Side-chain substitutions in a nanobody against a DUF3658 protein

The target is a DUF3658 domain-containing protein from Bacillaceae: MIYEKQRGDQSPLTQQEREHYEKEWHSLTENKETLRIWRNGTVEGVPEEYFDDLIINRAKKLHGKRKTNEFFKSLRLIGDVLGQIHLDQYISDTFINYRLKKMIENGIFEMEGSLEAMRLYSVRLKQ

The starting nanobody, numbered sequentially along its chain: QVQLVESGGGLVQPGGSLRLSCAASGIDSEVFAMGWYRQAPGKQRELVARSLSDGETIYADSVKGRFTISRDNDKSTVYLQMNSLKPEDTAVYYCNILLLDDETLMFYHSWGQGTQVTVSS

Structure prediction before any mutation:
Amino acid sequence: MIYEKQRGDQSPLTQQEREHYEKEWHSLTENKETLRIWRNGTVEGVPEEYFDDLIINRAKKLHGKRKTNEFFKSLRLIGDVLGQIHLDQYISDTFINYRLKKMIENGIFEMEGSLEAMRLYSVRLKQ
Amino acid sequence: QVQLVESGGGLVQPGGSLRLSCAASGIDSEVFAMGWYRQAPGKQRELVARSLSDGETIYADSVKGRFTISRDNDKSTVYLQMNSLKPEDTAVYYCNILLLDDETLMFYHSWGQGTQVTVSS
């Protein structure tokens, strides 16, 4: 969920918190849909990887505009992805960061720095 | 304190044009996106147009070819040129900016108070 801030510390709701409780409540049955999105007036379940191609495409654009395969800050990529996602999806920066970390684990991105916080690492697409 | 001031709304006949402006002040961090949303009575707020930090633009399908988003050189003001206006374009138009809060390290949106656009004979 992207926050609409009015100088408060508390977000009214995050999608990750809701998903966490749902996962703990339900068994390990065959449901592959772990992310809820808003589409055409309805909430739809999709795999958590639903936005991964968008993240990759934004990274390709960053590399292309810089004409280099140098590392760029994770916050640059996360912010660009959030700028592209429709507000009605309620996708948070922490969710995008989670997906980016998964793609690092899976060898899609390389990283340097520390994964302890979004501001502490940089990424590039693995060739 | 980020402040967004919209202007340029009003009453216009179908087929007419309006140019909305949004002046932003108090920005001390990087702007990741700026844009326009609208909300008609009884409807959900919807994206109209957005300018990304790299200059790429995104438009709702209902306004493509009629509306153009642009920014001035100092990047503190964003414009929406609205041509060929239709009654269904009647709404309150809100300026929106995507920012990173330096203290919480969370991204957030800041909104203007809105400007009314009415397209009617």

All structures and binding changes described here are computational predictions, not measurements.

The first round makes L98I in the binder's CDR3, where leucine rests against target Leu82. Predicted binding suffers greatly. Isoleucine only grazes target Leu82 and Gly83, and the pose shifts, suggesting that branching nearer the backbone spoils the fit.

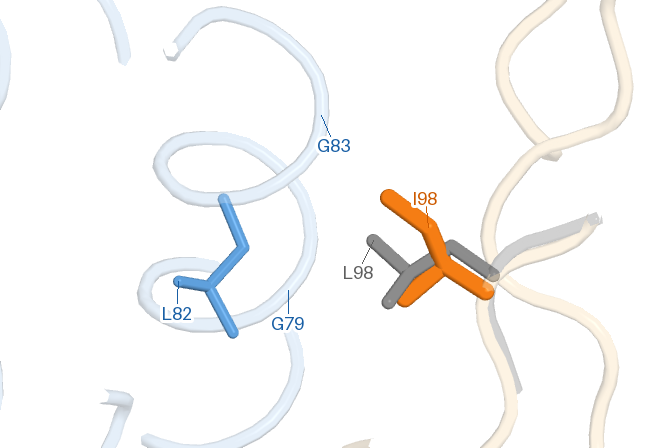
L98I beside target Gly79, Leu82 and Gly83, with the old side chain gray, the new one orange and target residues blue. The close-ups each come from a single predicted structure, whose polar contacts are dashed; the text counts only contacts that most of the models share.

Next comes F32L/S53Y/M106P/F107I. In the binder, CDR1 Phe32 meets target Arg76 and Gly79, CDR2 Ser53 hydrogen-bonds to target Arg76 and Asp80, and CDR3 Met106 touches target Tyr3. Its neighbor Phe107 lies against target Leu75, Ile78, Gly79, Leu82 and Asp93, with a backbone hydrogen bond to the last. The set is predicted to underperform the starting design badly. No reliable binding arrangement emerges, so the damage cannot be traced to one substitution.

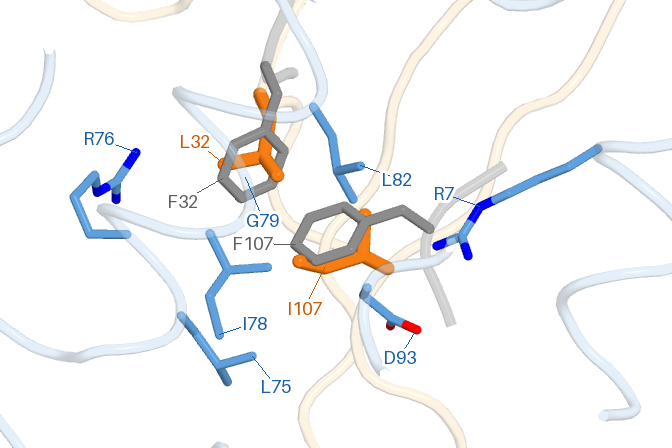
F107I and F32L with target Leu75, Arg76, Ile78, Gly79, Leu82 and Asp93.

S53E/I58Y replaces two CDR2 residues: the hydrogen-bonding serine and an isoleucine touching target Gln84. The mutant is predicted to be affinity-reducing. The glutamate forms a salt bridge with target Arg76 and the tyrosine hydrogen-bonds to Gln84, but the pose moves and binder Phe107 loses its backbone bond. The new polar contacts apparently fail to repay that disturbance.

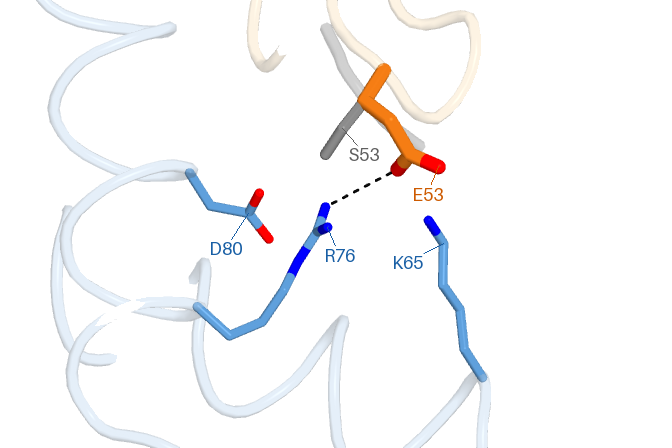
S53E with target Lys65, Arg76 and Asp80.

M106R changes only the methionine touching target Tyr3. Its computed affinity exceeds that of the starting design, making it the current lead. With a shift in pose, the arginine lies against target Asp93 and forms a salt bridge. Pairing with this carboxylate probably explains the gain.

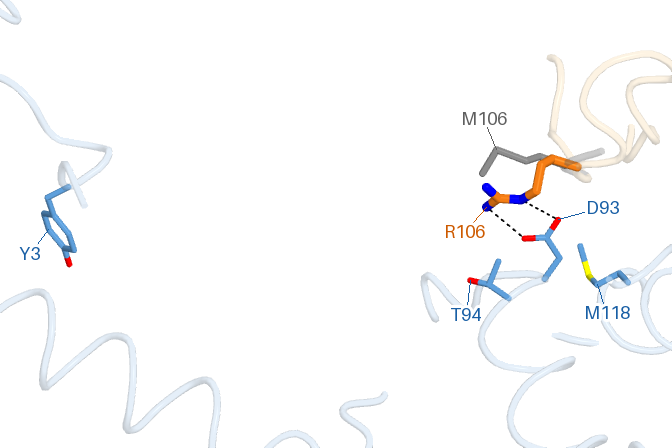
M106R with target Tyr3, Asp93, Thr94 and Met118.

The following round is D54R/E56K/L105A/F107W. The binder's CDR2 Asp54 and Glu56 both pair with target Arg58, the former also touching Lys65 and the latter pairing with Lys61. CDR3 Leu105 meets target Arg119, and Phe107 covers the patch around target Ile78. The predicted effect is much weaker binding. The model finds no dependable complex. Positive charges facing a basic surface are a plausible cause, though the other two substitutions may contribute.

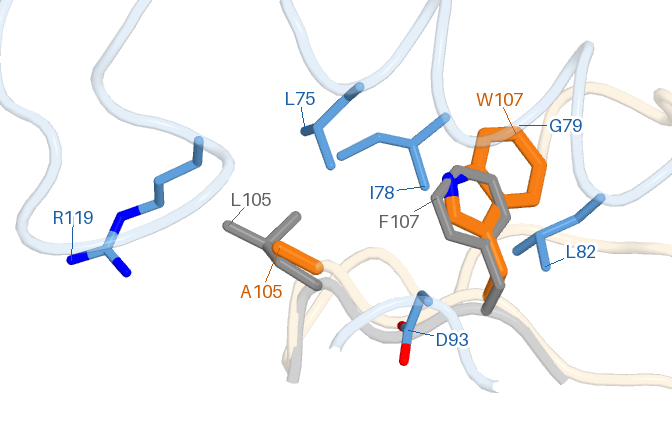
F107W and L105A, laid onto the earlier design's pose, with target Leu75, Ile78, Leu82, Asp93 and Arg119.

N96R/R106Y alters a CDR3 asparagine that just brushes target Leu87 and the arginine paired with target Asp93. Predicted binding suffers severely. Binder Arg96 settles against Leu87, but Tyr106 hardly reaches Asp93. Losing the salt bridge is a likely cost, inseparable here from that of placing a charge beside leucine.

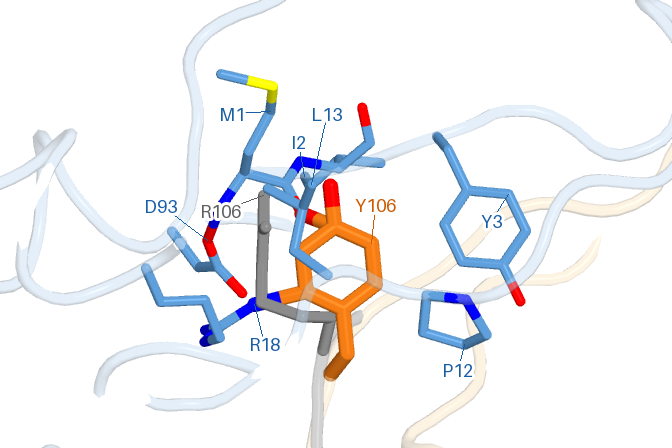
R106Y, with the old binder laid onto the new pose, among target residues including Tyr3, Arg18 and Asp93.

In R50Q/L105D, the outgoing CDR2 arginine hydrogen-bonds to the backbone of target Gly83 and Ile85, and the leucine touches target Arg119. The pair is predicted to outperform the current lead and replaces it. Binder Gln50 keeps the Gly83 bond, while Asp105 adds a salt bridge to Arg119. Either the new charge pair or a neutral donor at position 50 could account for the improvement.

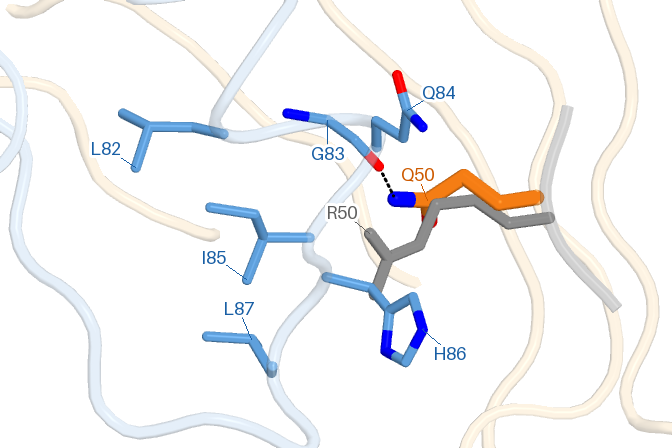
R50Q beside target residues Leu82 through Leu87.

H109I replaces a CDR3 histidine lying against target Leu87. The prediction classes it as roughly affinity-neutral, and it is not kept. Isoleucine holds the same contact, suggesting that the imidazole is dispensable. The pose shifts and adds contacts, including a salt bridge from binder Asp54 to target Lys65, without clear benefit.

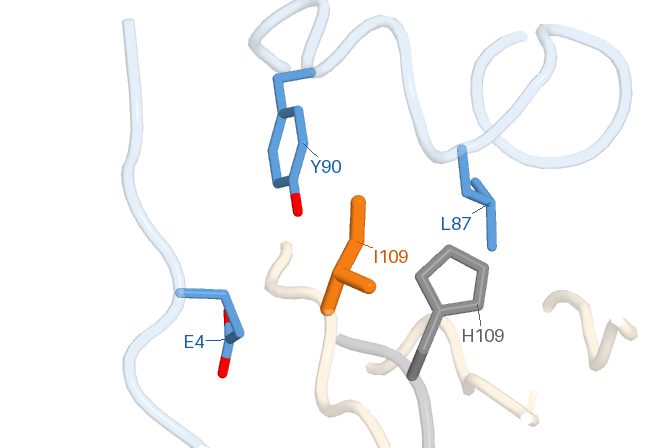
H109I with target Glu4, Leu87 and Tyr90.

Q50R/I58L/D105L/R106E changes the binder residues meeting target Gly83, Gln84, Arg119 and Asp93, respectively, restoring the starting residues at 50 and 105. Its modelled affinity trails that of the current lead. Binder Leu58 still touches Gln84, but the salt bridges at 105 and 106 vanish, the pose shifts, and Phe107 loses its backbone bond. The new glutamate is probably repelled by target Asp93.

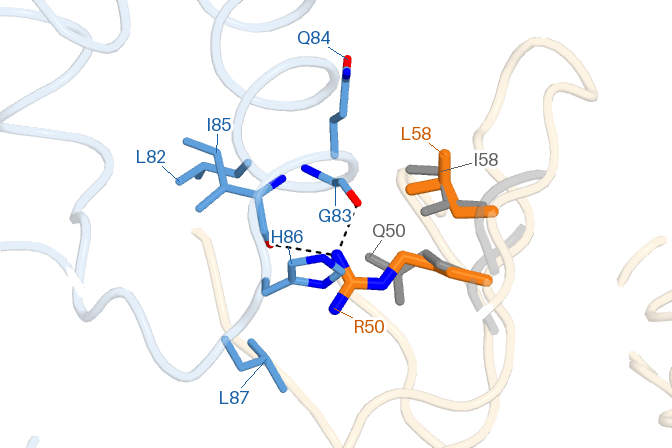
Q50R and I58L beside target residues Leu82 through Leu87.

Then comes S53A/D102R/D105Y/H109I. The serine bonds to target Arg76 and Asp80, CDR3 Asp102 has no consistent partner, Asp105 pairs with target Arg119, and the histidine touches target Leu87. Binding is expected to get stronger, and this becomes the current lead. In a shifted pose, binder Ala53 only skims Arg76, Arg102 remains unpartnered, Tyr105 lies against Arg119, and Ile109 reaches target Tyr3 as well as Leu87. Better packing may outweigh the lost polar bonds, but no single substitution can be credited, and H109I alone made little difference earlier.

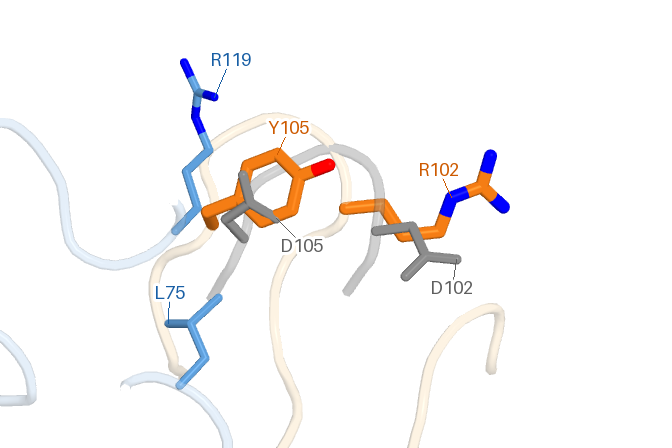
D105Y and D102R with target Leu75 and Arg119.

F32S/Q50L/F107H/I109Y replaces both interface phenylalanines, which flank target Gly79, the glutamine now bonded to the backbone of target Gly83 and Ile85, and the isoleucine touching target Tyr3 and Leu87. Predicted binding suffers heavily. Binder Ser32 scarcely meets the target, Leu50 cannot make the glutamine's bonds, and His107 loses target Leu75. Although His107 and Tyr109 add hydrogen bonds, the pose moves and binder Glu30 loses its salt bridge to target Arg76. Reduced nonpolar coverage probably contributes.

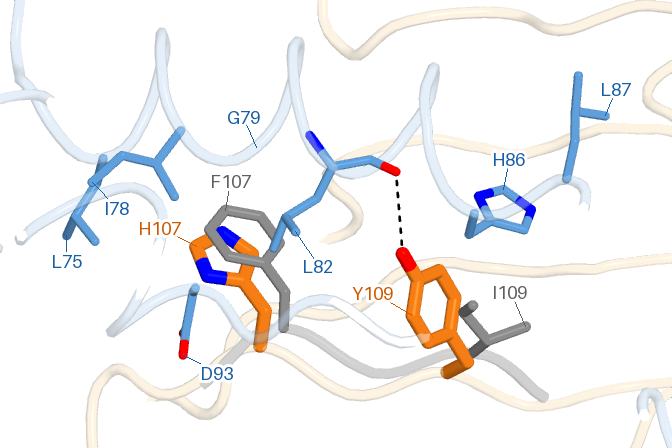
F107H and I109Y with target Leu75, Ile78, Leu82, His86, Leu87 and Asp93.

Q50K/D54S/I58T/R106M changes that same glutamine, the aspartate paired with target Arg58 and Lys65, the isoleucine on target Gln84, and the arginine paired with target Asp93. The set is predicted to underperform the current lead. Binder Lys50 bonds to the target backbone from Gly83 to Ile85, but Ser54 and Met106 give up their salt bridges and Thr58 has no stable contact. These losses seem to dominate.

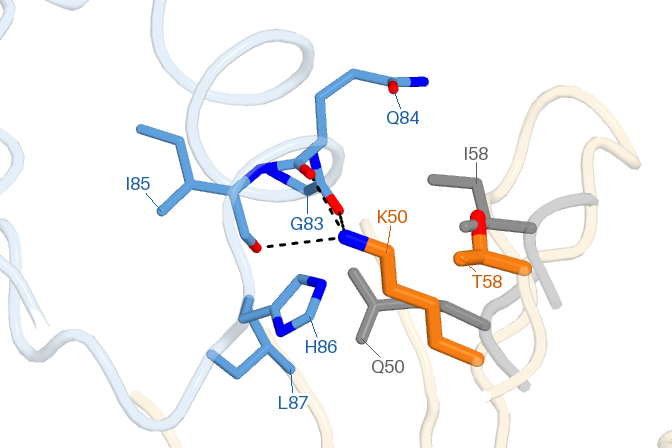
Q50K and I58T beside target residues Gly83 through Leu87.

Y108K replaces a CDR3 tyrosine resting against target Lys5. The mutant is computed to be about affinity-neutral and is not adopted. The lysine finds no lasting partner, while binder Asn96 gains contact with target Leu87 and Trp111 bonds to target Tyr90. The tyrosine's contact may matter little, or these gains may offset its loss.

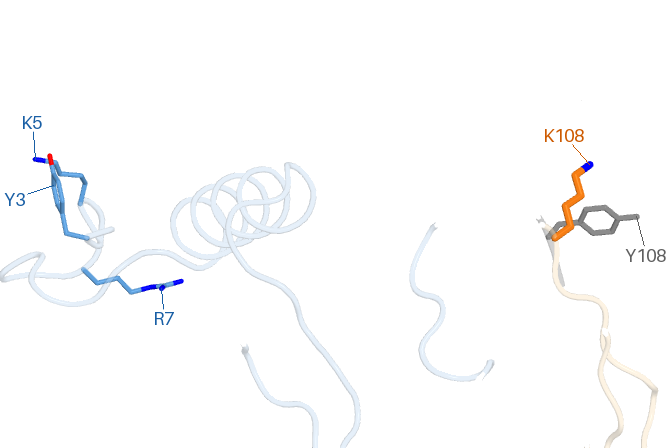
Y108K with target Tyr3, Lys5 and Arg7.

E30F/D54S/N96Q/L98Y changes the CDR1 glutamate paired with target Arg76, the aspartate paired with target Arg58 and Lys65, the asparagine near target Leu87, and the leucine on target Leu82. Its predicted affinity falls far below that of the current lead. Binder Phe30 and Gln96 make no regular contact, and Ser54 offers only a backbone bond to Lys65. Tyr98 meets Leu82 and Gly83, while binder Tyr37 and Gln50 each lose a bond to the target backbone. Lost charge pairs and crowding at 98 are both plausible causes.

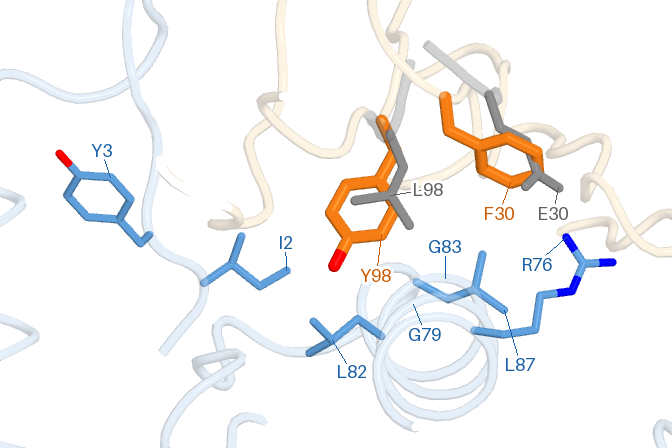
L98Y and E30F with target residues including Arg76, Leu82, Gly83 and Leu87.

Y105T/R106K exchanges the tyrosine on target Arg119 and the arginine paired with target Asp93. The computed effect is weaker binding. Threonine still touches Arg119, but lysine only brushes target Asp93 and Thr94. Positive charge alone appears insufficient, perhaps because the bridge needs arginine's reach and forked tip, although the smaller residue at 105 may also cost something.

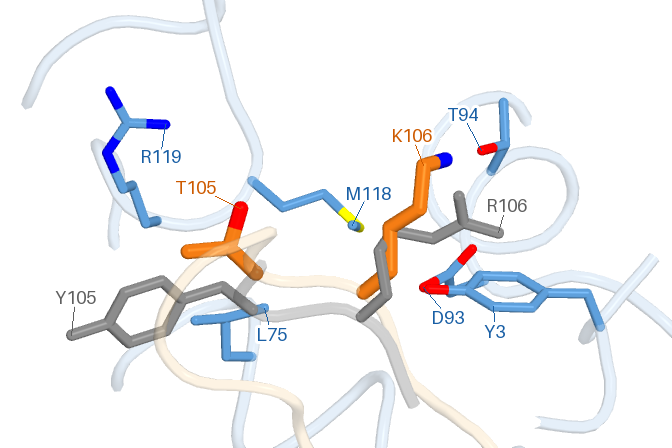
R106K and Y105T with target Asp93, Thr94, Met118 and Arg119.

The best design comes from the tenth round and carries R50Q/S53A/D102R/L105Y/M106R/H109I. It is predicted to bind far better than the start, with a confidently modelled interface.

Its sequence is: QVQLVESGGGLVQPGGSLRLSCAASGIDSEVFAMGWYRQAPGKQRELVAQSLADGETIYADSVKGRFTISRDNDKSTVYLQMNSLKPEDTAVYYCNILLLDRETYRFYISWGQGTQVTVSS

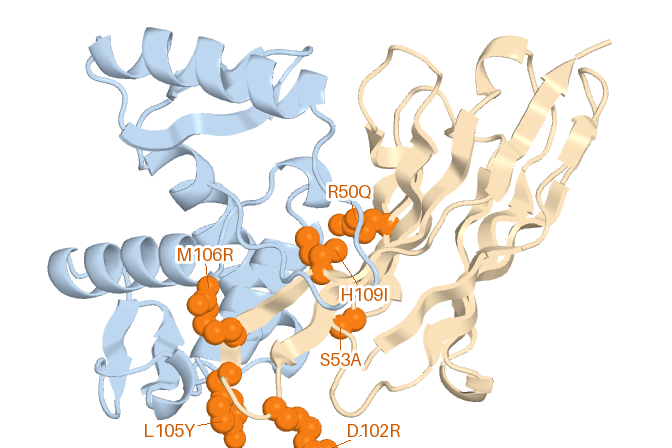
The final complex, with the target pale blue, the binder pale orange and side chains that differ from the start as orange spheres.

The predictions favor a nonpolar center bordered by matched charges. The clearest preferences, each tested alone, are arginine over methionine at binder position 106, facing target Asp93, and leucine over isoleucine at 98, against target Leu82. Combined substitutions suggest keeping Phe32 and Phe107 on the target helix around Gly79, and acidic residues at binder positions 30, 54 and 56 opposite target Arg76, Arg58, Lys61 and Lys65.

On similarly indirect evidence, binder position 50 suits glutamine as a donor to the target backbone, 58 suits isoleucine against target Gln84, and 53 suits a small residue. Aspartate and tyrosine at 105 both appear in improved designs facing target Arg119, while 108 and 109 tolerate the single changes tried. The predictions discourage placing like charges opposite each other, shrinking the central phenylalanines, and adding polar contacts at the expense of the backbone bond between binder Phe107 and target Asp93.